Student: How does an antibody grip a surface where a few greasy side chains lie among threonines, serines and charged groups? That is the problem posed by this site on a DUF1573 domain-containing protein from Flavobacterium sp.

The target is: MTPSTLAWKEDTYNFGDIEKGKPVSHDFTFKNTTKQTVLITNVKASCGCTATNYTKTPIKPGESGSVTATFNAANPNAFNKQITVTTSDSDVNKILTIKGKVIGGDTEAAPSVVKQQ

The starting Fv is: VH: QVQLVQSGAEVKKPGASVKVSCRASGYTSNNYFASWVRQAPGQGLEWMGWILSLSGYADYSQKLQGRVTMTTDTSTNTVYMELRTLQSDDTAVYYCARNSDADGNITFGLVMAVWGQGTTVTVSS VL: DVVMTQSPLSLPVTLGQPASISCRSSQSLLLRSGNSYLNWFQQGPGQSPRRLIYKASNRDSGVPDRFSGSGSGTDFTLKISRVEAEDVGVYYCMQNVDLRLTFGGGTKVEIK

The two are predicted to dock like this:
């Protein structure tokens, strides 16, 4: 993981076991501990299975910013996905990680066969 | 490649306003960081402000705060700079400049990678 | 605001000879990575500015390798190893450590 001068509350979040087909979200937050106003200039997930959102306005010294990751949980099994965050105070990217295991959905009930009359 | 095309030259009287447009052409992202820079005759480059395209948030140089407004129209990939209460010392060439990437990666180390052709604004009584 | 000071203000050069332009900032431009957020621009007569160098030493695409940037923190240099006629114009440094971007006063390069 590439370190940042911003004070991130955490950089890895484990959702644990989650239900297939039910998206989950987590907010990664940081405090701007630098002496300069900081912009989040880009946020990019490692796959399309993860949607991202983030603070679009400048973050003054002492203020907080956030990056939200929403995982779609479409496929079963363990996942480990990275989110790359680019900020104006650094030319080194910050890597956030979400992980967990998608449970269920591999035995989705077949539609009942109903004879037409 | 992104190209920036600015609106044409303007002649204004003191006290008027001017609004300069800067349109991006070519394949480009709607997520960009755009700056406006002006240059009075025989002088150096003066940064005026920047705008974030997605939020519309802008910040301006202290000298121009209160007289300048920057806006965007992401549907046309256009940035606008409006300078109000013009004075003779606002006579300058006005440039727009922004990142060049097509994927919307606003790496701050890449600001002012692409420049428009400039717009001459003349303020005369 | 960060004050950027260039020297010299005017630099007459002989074709084929080296040229060197200095830029000093009122505060450190250093990033934690060891890189510095310092840019160099070239403006030919009647032309828009063109970025030559970003992060102190990285040449932009299409910039000839006779241009090189060096320095760190507060002191920076742009060098032209062999000046060509097309290199005439004004060169500006600019910092982007602070979001309120500031330019140096410029250095005019001309053929003597």
């Amino acid at each position: 993981m590439t370190p940042s001068t911003l004070a991130w509350k955490e950089d890895t979040y484990n959702f644990g076991d989650i239900e297939k087909g039910k998206p989950v979200s987590h907010d990664f937050t940081f405090k701007n501990t630098t002496k300069q106003t900081v912009l989040i200039t880009n946020v990019k997930a490692s796959c399309g299975c993860t949607a991202t959102n983030y603070t679009k306005t400048p973050i003054k010294p002492g203020e907080s910013g956030s990056v939200t990751a929403t995982f779609n949980a479409a496929n079963p099994n363990a996942f480990n996905k990275q989110i790359t965050v680019t900020t104006s105070d650094s030319d080194v990217n910050k890597i956030l990680t979400i992980k967990g295991k998608v449970i269920g959905g591999d035995t989705e009930a077949a539609p009942s066969v109903v004879k037409q009359q | 490649q992104v190209q920036l095309v600015q609106s044409g030259a303007e002649v204004k009287k003191p006290g008027a306003s001017v609004k300069v447009s800067c349109r991006a052409s070519g394949y480009t992202s709607n997520n960009y960081f755009a700056s406006w820079v002006r240059q009075a005759p025989g002088q150096g480059l003066e940064w005026m402000g920047w705008i974030l395209s997605l939020s519309g948030y802008a910040d301006y140089s202290q000298k121009l705060q209160g007289r300048v407004t920057m806006t965007t129209d992401t549907s046309t990939n256009t940035v606008y700079m409006e300078l109000r209460t013009l004075q003779s010392d606002d006579t300058a060439v006005y440039y727009c400049a922004r990142n060049s990437d097509a994927d919307g990666n606003i790496t701050f180390g890449l600001v002012m990678a692409v420049w428009g052709q400039g717009t001459t604004v003349t303020v005369s009584s | 605001d960060v004050v950027m000071t260039q020297s010299p203000l005017s630099l007459p050069v002989t074709l084929g000879q080296p040229a060197s332009i200095s830029c000093r900032s009122s505060q450190s431009l250093l990033l934690r990575s060891g890189n510095s957020y310092l840019n160099w621009f070239q403006q030919g007569p009647g032309q828009s500015p063109r970025r030559l160098i970003y992060k102190a030493s990285n040449r932009d695409s299409g910039v000839p390798d006779r241009f090189s940037g060096s320095g760190s923190g507060t002191d920076f240099t742009l060098k032209i190893s062999r000046v060509e006629a097309e290199d005439v114009g004004v060169y500006y440094c600019m910092q982007n450590v602070d979001l309120r971007l500031t330019f140096g006063g410029g250095t005019k390069v001309e053929i003597k």

Tutor: Every structure and outcome here is inferred from computed predictions, not measured. Numbering runs sequentially along each chain, without an antibody scheme. At the start, heavy-chain Phe33, Trp50 and Leu52 and light-chain Leu99 surround target Leu39, while light-chain Leu31, Ser33, Asn35, Tyr37 and Lys55 gather around target Asp91. Each round alters the best design so far, the incumbent.

Student: What is the net effect of heavy-chain L52M/I106V with light-chain R32Y?

Tutor: A predicted gain in binding, making this the incumbent. Heavy-chain Met52 still rests against target Leu39, and Val106 keeps the backbone hydrogen bond to target Thr41 while adding packing there. Light-chain Tyr32 gives up arginine's hydrogen bond to the target Pro3 backbone and lies against target Thr2, Pro3 and Thr5. No single swap can take the credit.

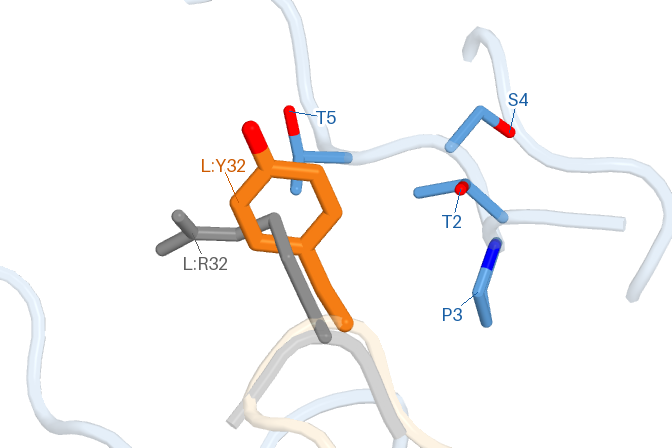
Light-chain R32Y beside target Thr2, Pro3, Ser4 and Thr5, with the old side chain gray, the new one orange and target residues blue. The close-ups each come from a single predicted structure, whose polar contacts are dashed; a bond that most other predictions lack is treated as absent in the text.

Student: Should I expect heavy-chain S55T/Y57W/T107K with light-chain V97H to boost binding?

Tutor: Yes, a boost is predicted, and all four carry forward. Heavy-chain Trp57 spans target Leu39 and Pro58, where tyrosine met Thr57 and Pro58. Light-chain His97 replaces packing against target Gln36 with a backbone hydrogen bond, and heavy-chain Phe33 picks up target Thr41. Heavy-chain Thr55 stays against target Lys56, and heavy-chain Lys107, like the threonine before it, only grazes target Thr86. The nonpolar coverage or the new bond may help.

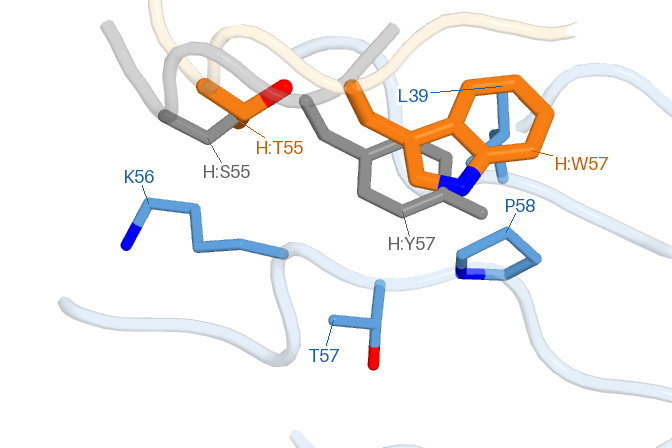
Heavy-chain Y57W/S55T with target Leu39, Lys56, Thr57 and Pro58.

Student: Is light-chain L31M bad news for binding?

Tutor: Yes, predicted binding suffers greatly. Leucine lies against target Asp91, whereas the longer methionine meets target Gln36 and Asp89. Light-chain Ser33 loses its hydrogen bond to Asp91, and light-chain Leu30 leaves target Pro3. New bonds to Asp91 form elsewhere, but apparently cannot make up for the disturbed loop.

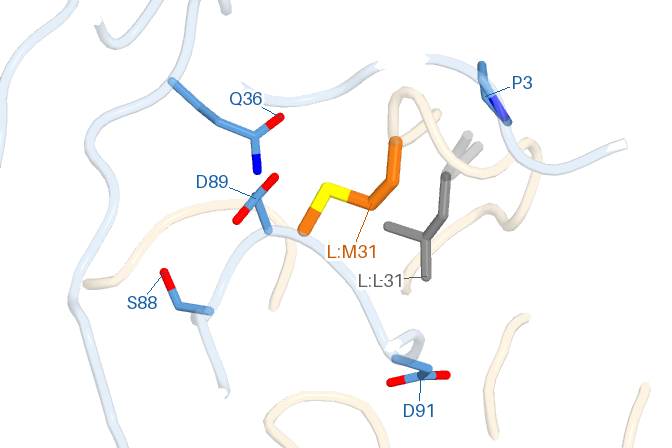
Light-chain L31M with target Pro3, Gln36, Ser88, Asp89 and Asp91.

Student: Is the interaction likely to be reinforced by light-chain S33K?

Tutor: No, it is predicted to be badly undermined. Lysine near an aspartate sounds attractive, but it finds no lasting contact, and serine's hydrogen bond to target Asp91 is gone. Light-chain Leu31 also slides from Asp91 to target Asp89. A short donor probably fits this spot better than a long, flexible cation.

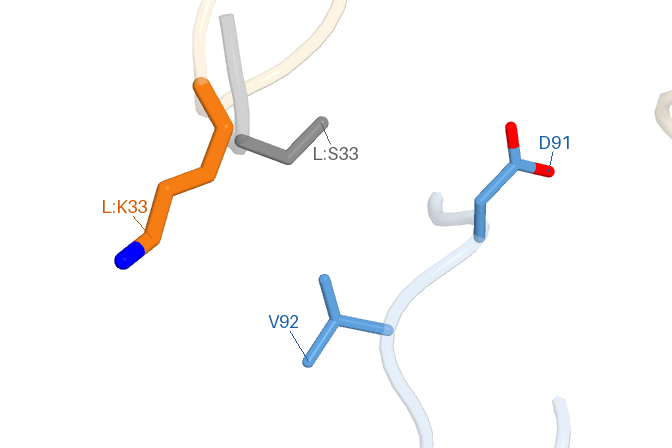
Light-chain S33K with target Asp91 and Val92.

Student: Up, down or flat for heavy-chain W50I/N105L/V111L?

Tutor: Flat, by prediction, so the incumbent stays. In the heavy chain, Ile50 loses tryptophan's contact with target Leu39, though Phe33 takes up contact there. Leu105 settles against target Asn42 and Lys44, where asparagine only brushed the surface, and position 111 has no steady contact either way. Gains and losses may cancel.

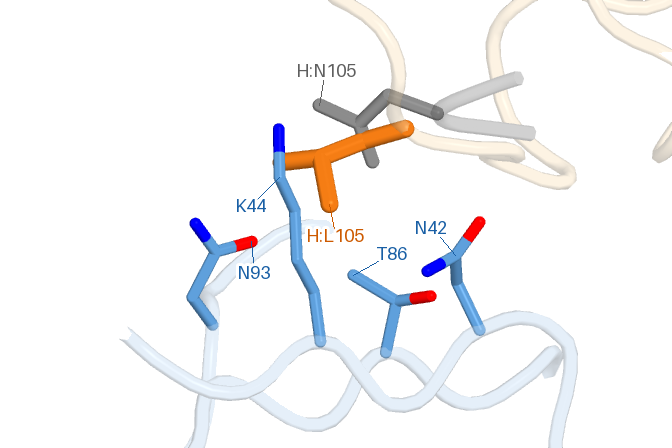
Heavy-chain N105L with target Asn42, Lys44, Thr86 and Asn93.

Student: Is the light-chain S28A/L30I/L99N variant worse at binding than the incumbent?

Tutor: Yes, it is predicted to be far worse. It cannot be placed reliably on the target, so its contacts are unknown. In the incumbent, light-chain Leu30 touches target Pro3, light-chain Leu99 covers target Thr37 and Leu39, and light-chain Ser28 has no steady partner. That makes the leucine swaps the likelier causes.

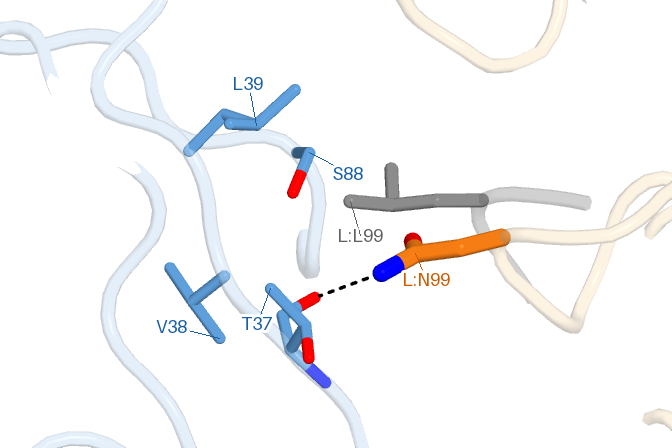
Light-chain L99N with target Thr37, Val38, Leu39 and Ser88.

Student: What does light-chain Y32N/Y37R/K55E do on balance?

Tutor: It gives a net loss in modelled binding. Light-chain Glu55 puts a negative charge near target Asp91, where lysine made a salt bridge. Light-chain Arg37 bonds to the backbone of target Ser88 and Ser90 but lacks tyrosine's packing against Asp91. Light-chain Asn32 keeps target Thr5 and adds Pro3, which light-chain Leu30 releases. Charge repulsion is a plausible cause, though this round does not isolate it.

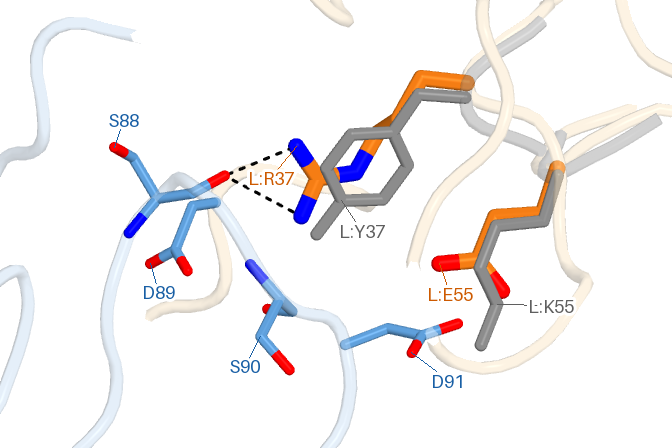
Light-chain Y37R/K55E with target Ser88, Asp89, Ser90 and Asp91.

Student: Would you expect a boost from light-chain L30P?

Tutor: No, expect a steep decline. The contact with target Pro3 disappears, light-chain Leu31 and Ser33 let go of target Asp91, and light-chain Tyr32 leaves target Thr5. Proline restricts the backbone and may reshape the whole loop. Fresh contacts from heavy-chain Lys107 do not rescue it.

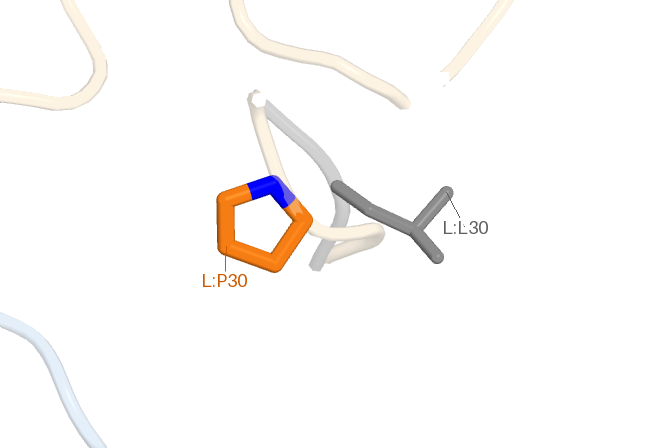
Light-chain L30P, with the old binder laid onto the new pose and no target residue near enough to draw.

Student: Frankly, does light-chain L99S spell trouble?

Tutor: Yes, computed binding drops sharply. Leucine covers target Thr37 and Leu39, while serine scarcely reaches Thr37. With no other contact changing, this single swap suggests that the patch needs a sizeable nonpolar side chain.

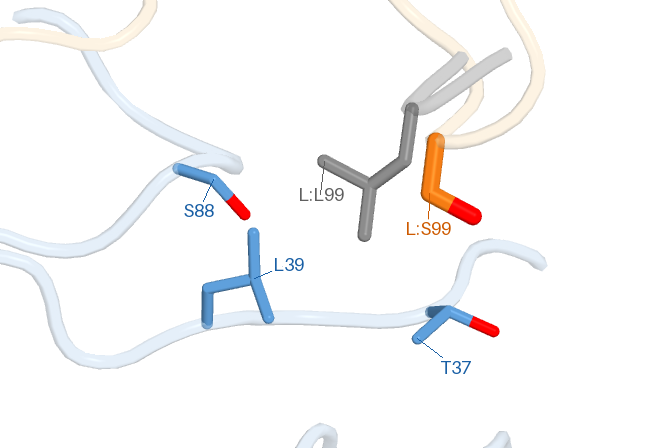
Light-chain L99S with target Thr37, Leu39 and Ser88.

Student: Is light-chain L30V likely to strengthen the interaction?

Tutor: No, it is expected to weaken it greatly. Valine is nonpolar too, but shorter, and it loses target Pro3. Light-chain Leu31 shifts from target Asp91 to Asp89, light-chain Ser33 loses its bond to Asp91, and heavy-chain Trp57 leaves target Leu39. The leucine seems to help position its neighbours.

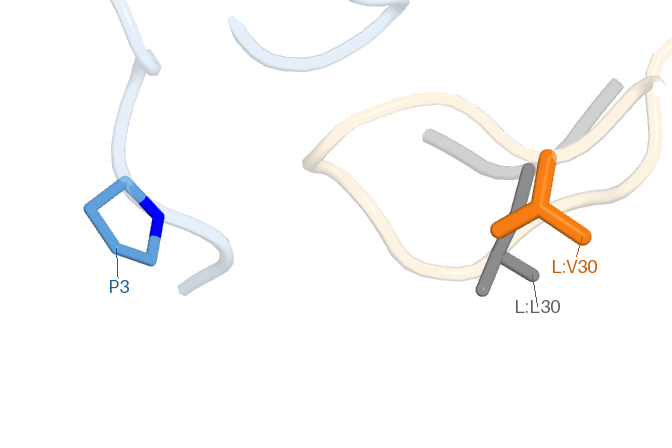
Light-chain L30V with target Pro3.

Student: Which way does binding go with heavy-chain N31Y and light-chain S28K/L30P/K55M?

Tutor: Far down in the prediction, with no trustworthy arrangement to inspect. The set includes the proline that already fared poorly alone and removes the charge that pairs with target Asp91. Heavy-chain Asn31 only skims target Thr41 and Asn42 in the incumbent, and tyrosine's own effect there cannot be separated out.

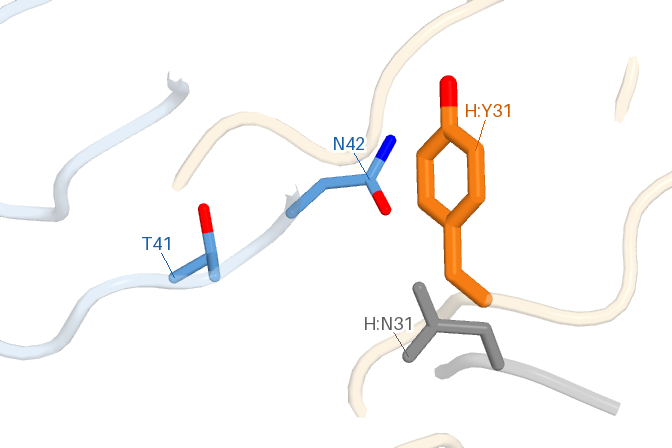
Heavy-chain N31Y with target Thr41 and Asn42.

Student: Does light-chain L30I alone bind less well than the incumbent?

Tutor: Yes, much less well, as modelled. Even leucine's isomer fails to hold target Pro3. Light-chain Leu31 again moves from target Asp91 to Asp89, and light-chain Tyr37 loses its bond to the target Ser90 backbone. Isoleucine, like valine, branches next to the backbone, so shape probably matters beyond greasiness.

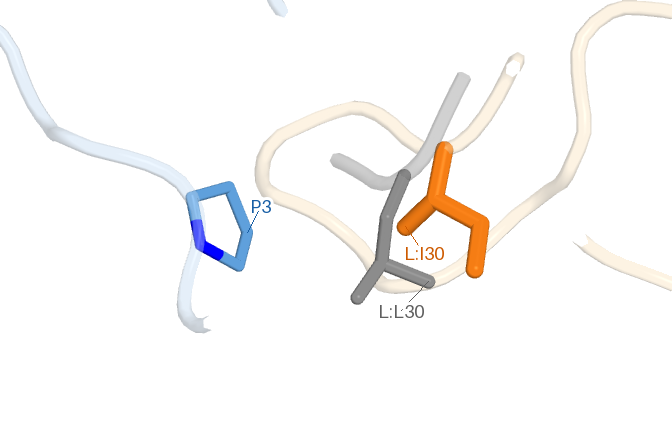
Light-chain L30I with target Pro3.

Student: What is the net result of heavy-chain F33L/T55H/F108L with light-chain Y37N?

Tutor: A large predicted loss. Heavy-chain His55 keeps target Lys56 and adds packing and a hydrogen bond with target Tyr54, while heavy-chain Leu108 still meets target Ser88. But heavy-chain Leu33 loses target Thr41, and light-chain Asn37 holds neither target Ser90 nor Asp91. Losing the reach of those two rings may outweigh what histidine adds.

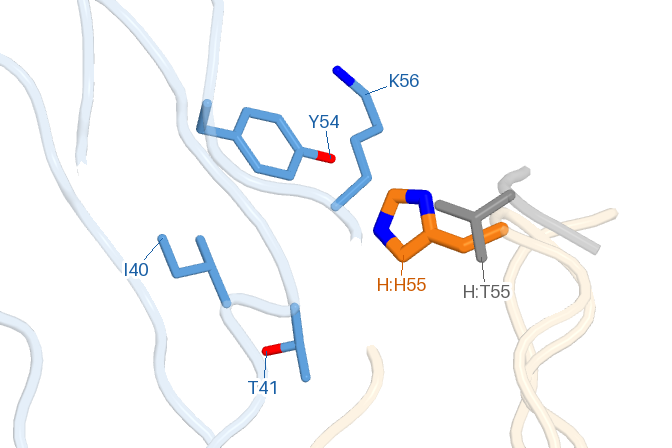
Heavy-chain T55H with target Ile40, Thr41, Tyr54 and Lys56.

Student: Should heavy-chain V106N with light-chain L30M/L31I/L99M improve binding?

Tutor: No, expect a decline. Heavy-chain Asn106 keeps the backbone bond to target Thr41. In the light chain, Met30 retains target Pro3, Ile31 adds target Ser90, and Met99 adds target Pro58. Light-chain Tyr37 does stop pressing against target Asp91, but otherwise the contacts do little to explain the loss.

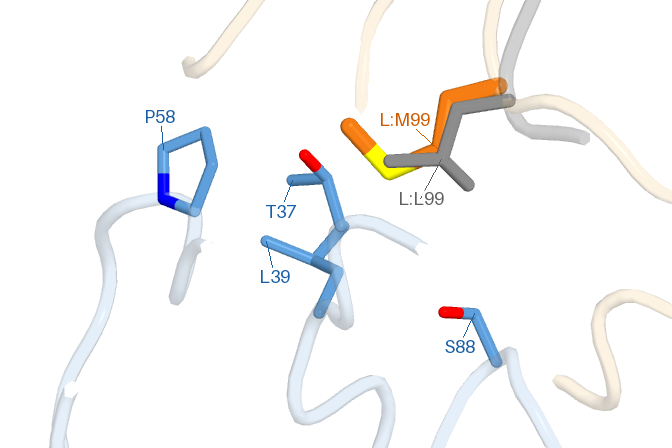
Light-chain L99M with target Thr37, Leu39, Pro58 and Ser88.

Student: Is the reversal, heavy-chain M52L, bad news?

Tutor: No, the predicted news is neutral, and methionine stays. In the incumbent it rests on target Thr41, while leucine only brushes target Leu39, Ile40 and Thr41. Light-chain Leu99 also loses Leu39, at no evident cost. This hints that the first round's gain owes more to its other swaps.

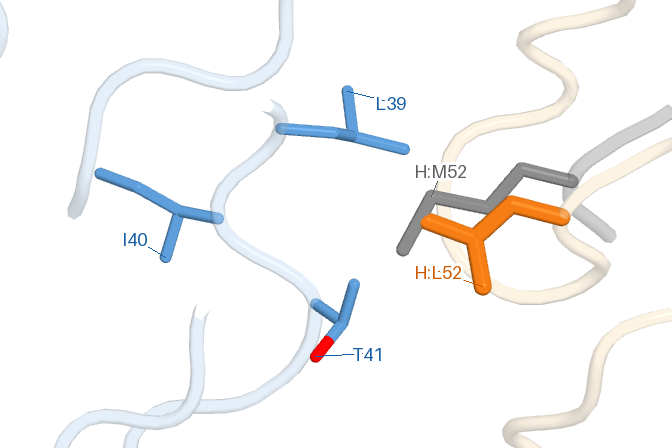
Heavy-chain M52L with target Leu39, Ile40 and Thr41.

Student: Would heavy-chain N31S/W50Q/T55L with light-chain Y37D reinforce the interaction?

Tutor: No, the modelled interaction is undermined. Heavy-chain Gln50 loses target Leu39, and light-chain Asp37 loses target Ser90 and Asp91. Heavy-chain Ser31 remains marginal, and heavy-chain Leu55 keeps target Lys56. Removing two aromatic contacts probably hurts, and an acid is an unlikely partner for this acidic target loop.

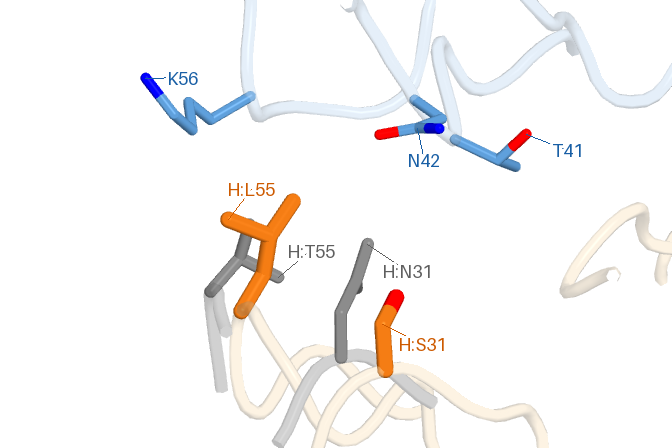
Heavy-chain T55L/N31S with target Thr41, Asn42 and Lys56.

Student: Does heavy-chain W57V send binding up, down or nowhere?

Tutor: Up, by prediction, and it becomes the incumbent. Valine gives up tryptophan's contacts with target Leu39 and Pro58 and leans on target Lys56. Elsewhere in the heavy chain, Trp50 now reaches target Pro58, Phe33 moves from target Thr41 to Leu39, and Asn31 bonds to the target Thr41 backbone. The smaller side chain may let its neighbours settle more closely.

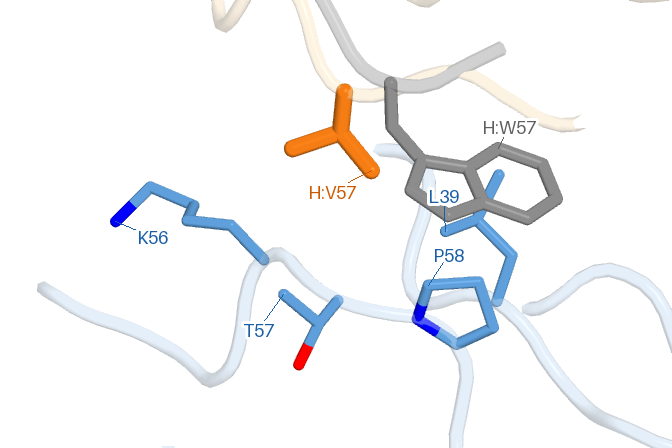
Heavy-chain W57V with target Leu39, Lys56, Thr57 and Pro58.

Student: Which design comes out best overall?

Tutor: That one, carrying heavy-chain L52M/S55T/Y57V/I106V/T107K and light-chain R32Y/V97H. It is predicted to bind far better than the start, with a confidently modelled interface.

Its sequence is: VH: QVQLVQSGAEVKKPGASVKVSCRASGYTSNNYFASWVRQAPGQGLEWMGWIMSLTGVADYSQKLQGRVTMTTDTSTNTVYMELRTLQSDDTAVYYCARNSDADGNVKFGLVMAVWGQGTTVTVSS VL: DVVMTQSPLSLPVTLGQPASISCRSSQSLLLYSGNSYLNWFQQGPGQSPRRLIYKASNRDSGVPDRFSGSGSGTDFTLKISRVEAEDVGVYYCMQNHDLRLTFGGGTKVEIK

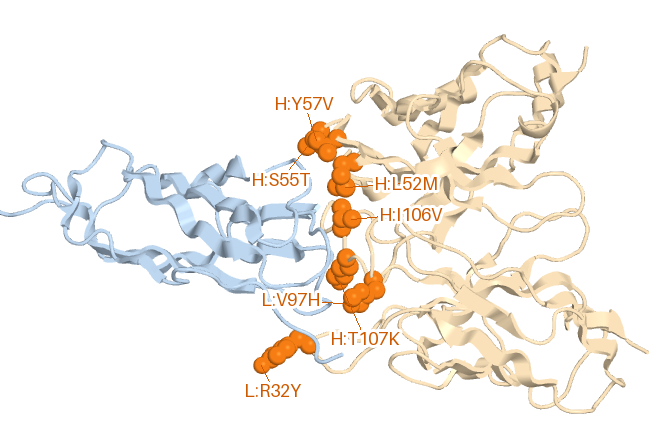
The final complex, with the target pale blue, the binder pale orange and side chains that differ from the start as orange spheres.

Student: So what does this target want from a binder?

Tutor: Around target Asp91, the predictions favor light-chain Leu31 and Tyr37 for packing, short donors at Ser33 and Asn35, and a positive Lys55. The case for Tyr37 and Lys55 comes from combined swaps, and that for Asn35 from contacts alone. They also favor leucine at light-chain position 30, against target Pro3.

Around target Leu39, they favor nonpolar cover from light-chain Leu99 and heavy-chain Phe33 and Trp50, although Trp50 is replaceable in one combination. Heavy-chain position 57 does better with compact valine than tryptophan, position 52 accepts methionine or leucine, and Val106 supplies a backbone bond to target Thr41.

In the light chain, they argue against proline, valine or isoleucine at 30, methionine at 31, lysine at 33, a small polar residue at 99 and, less certainly, acids facing target Asp91.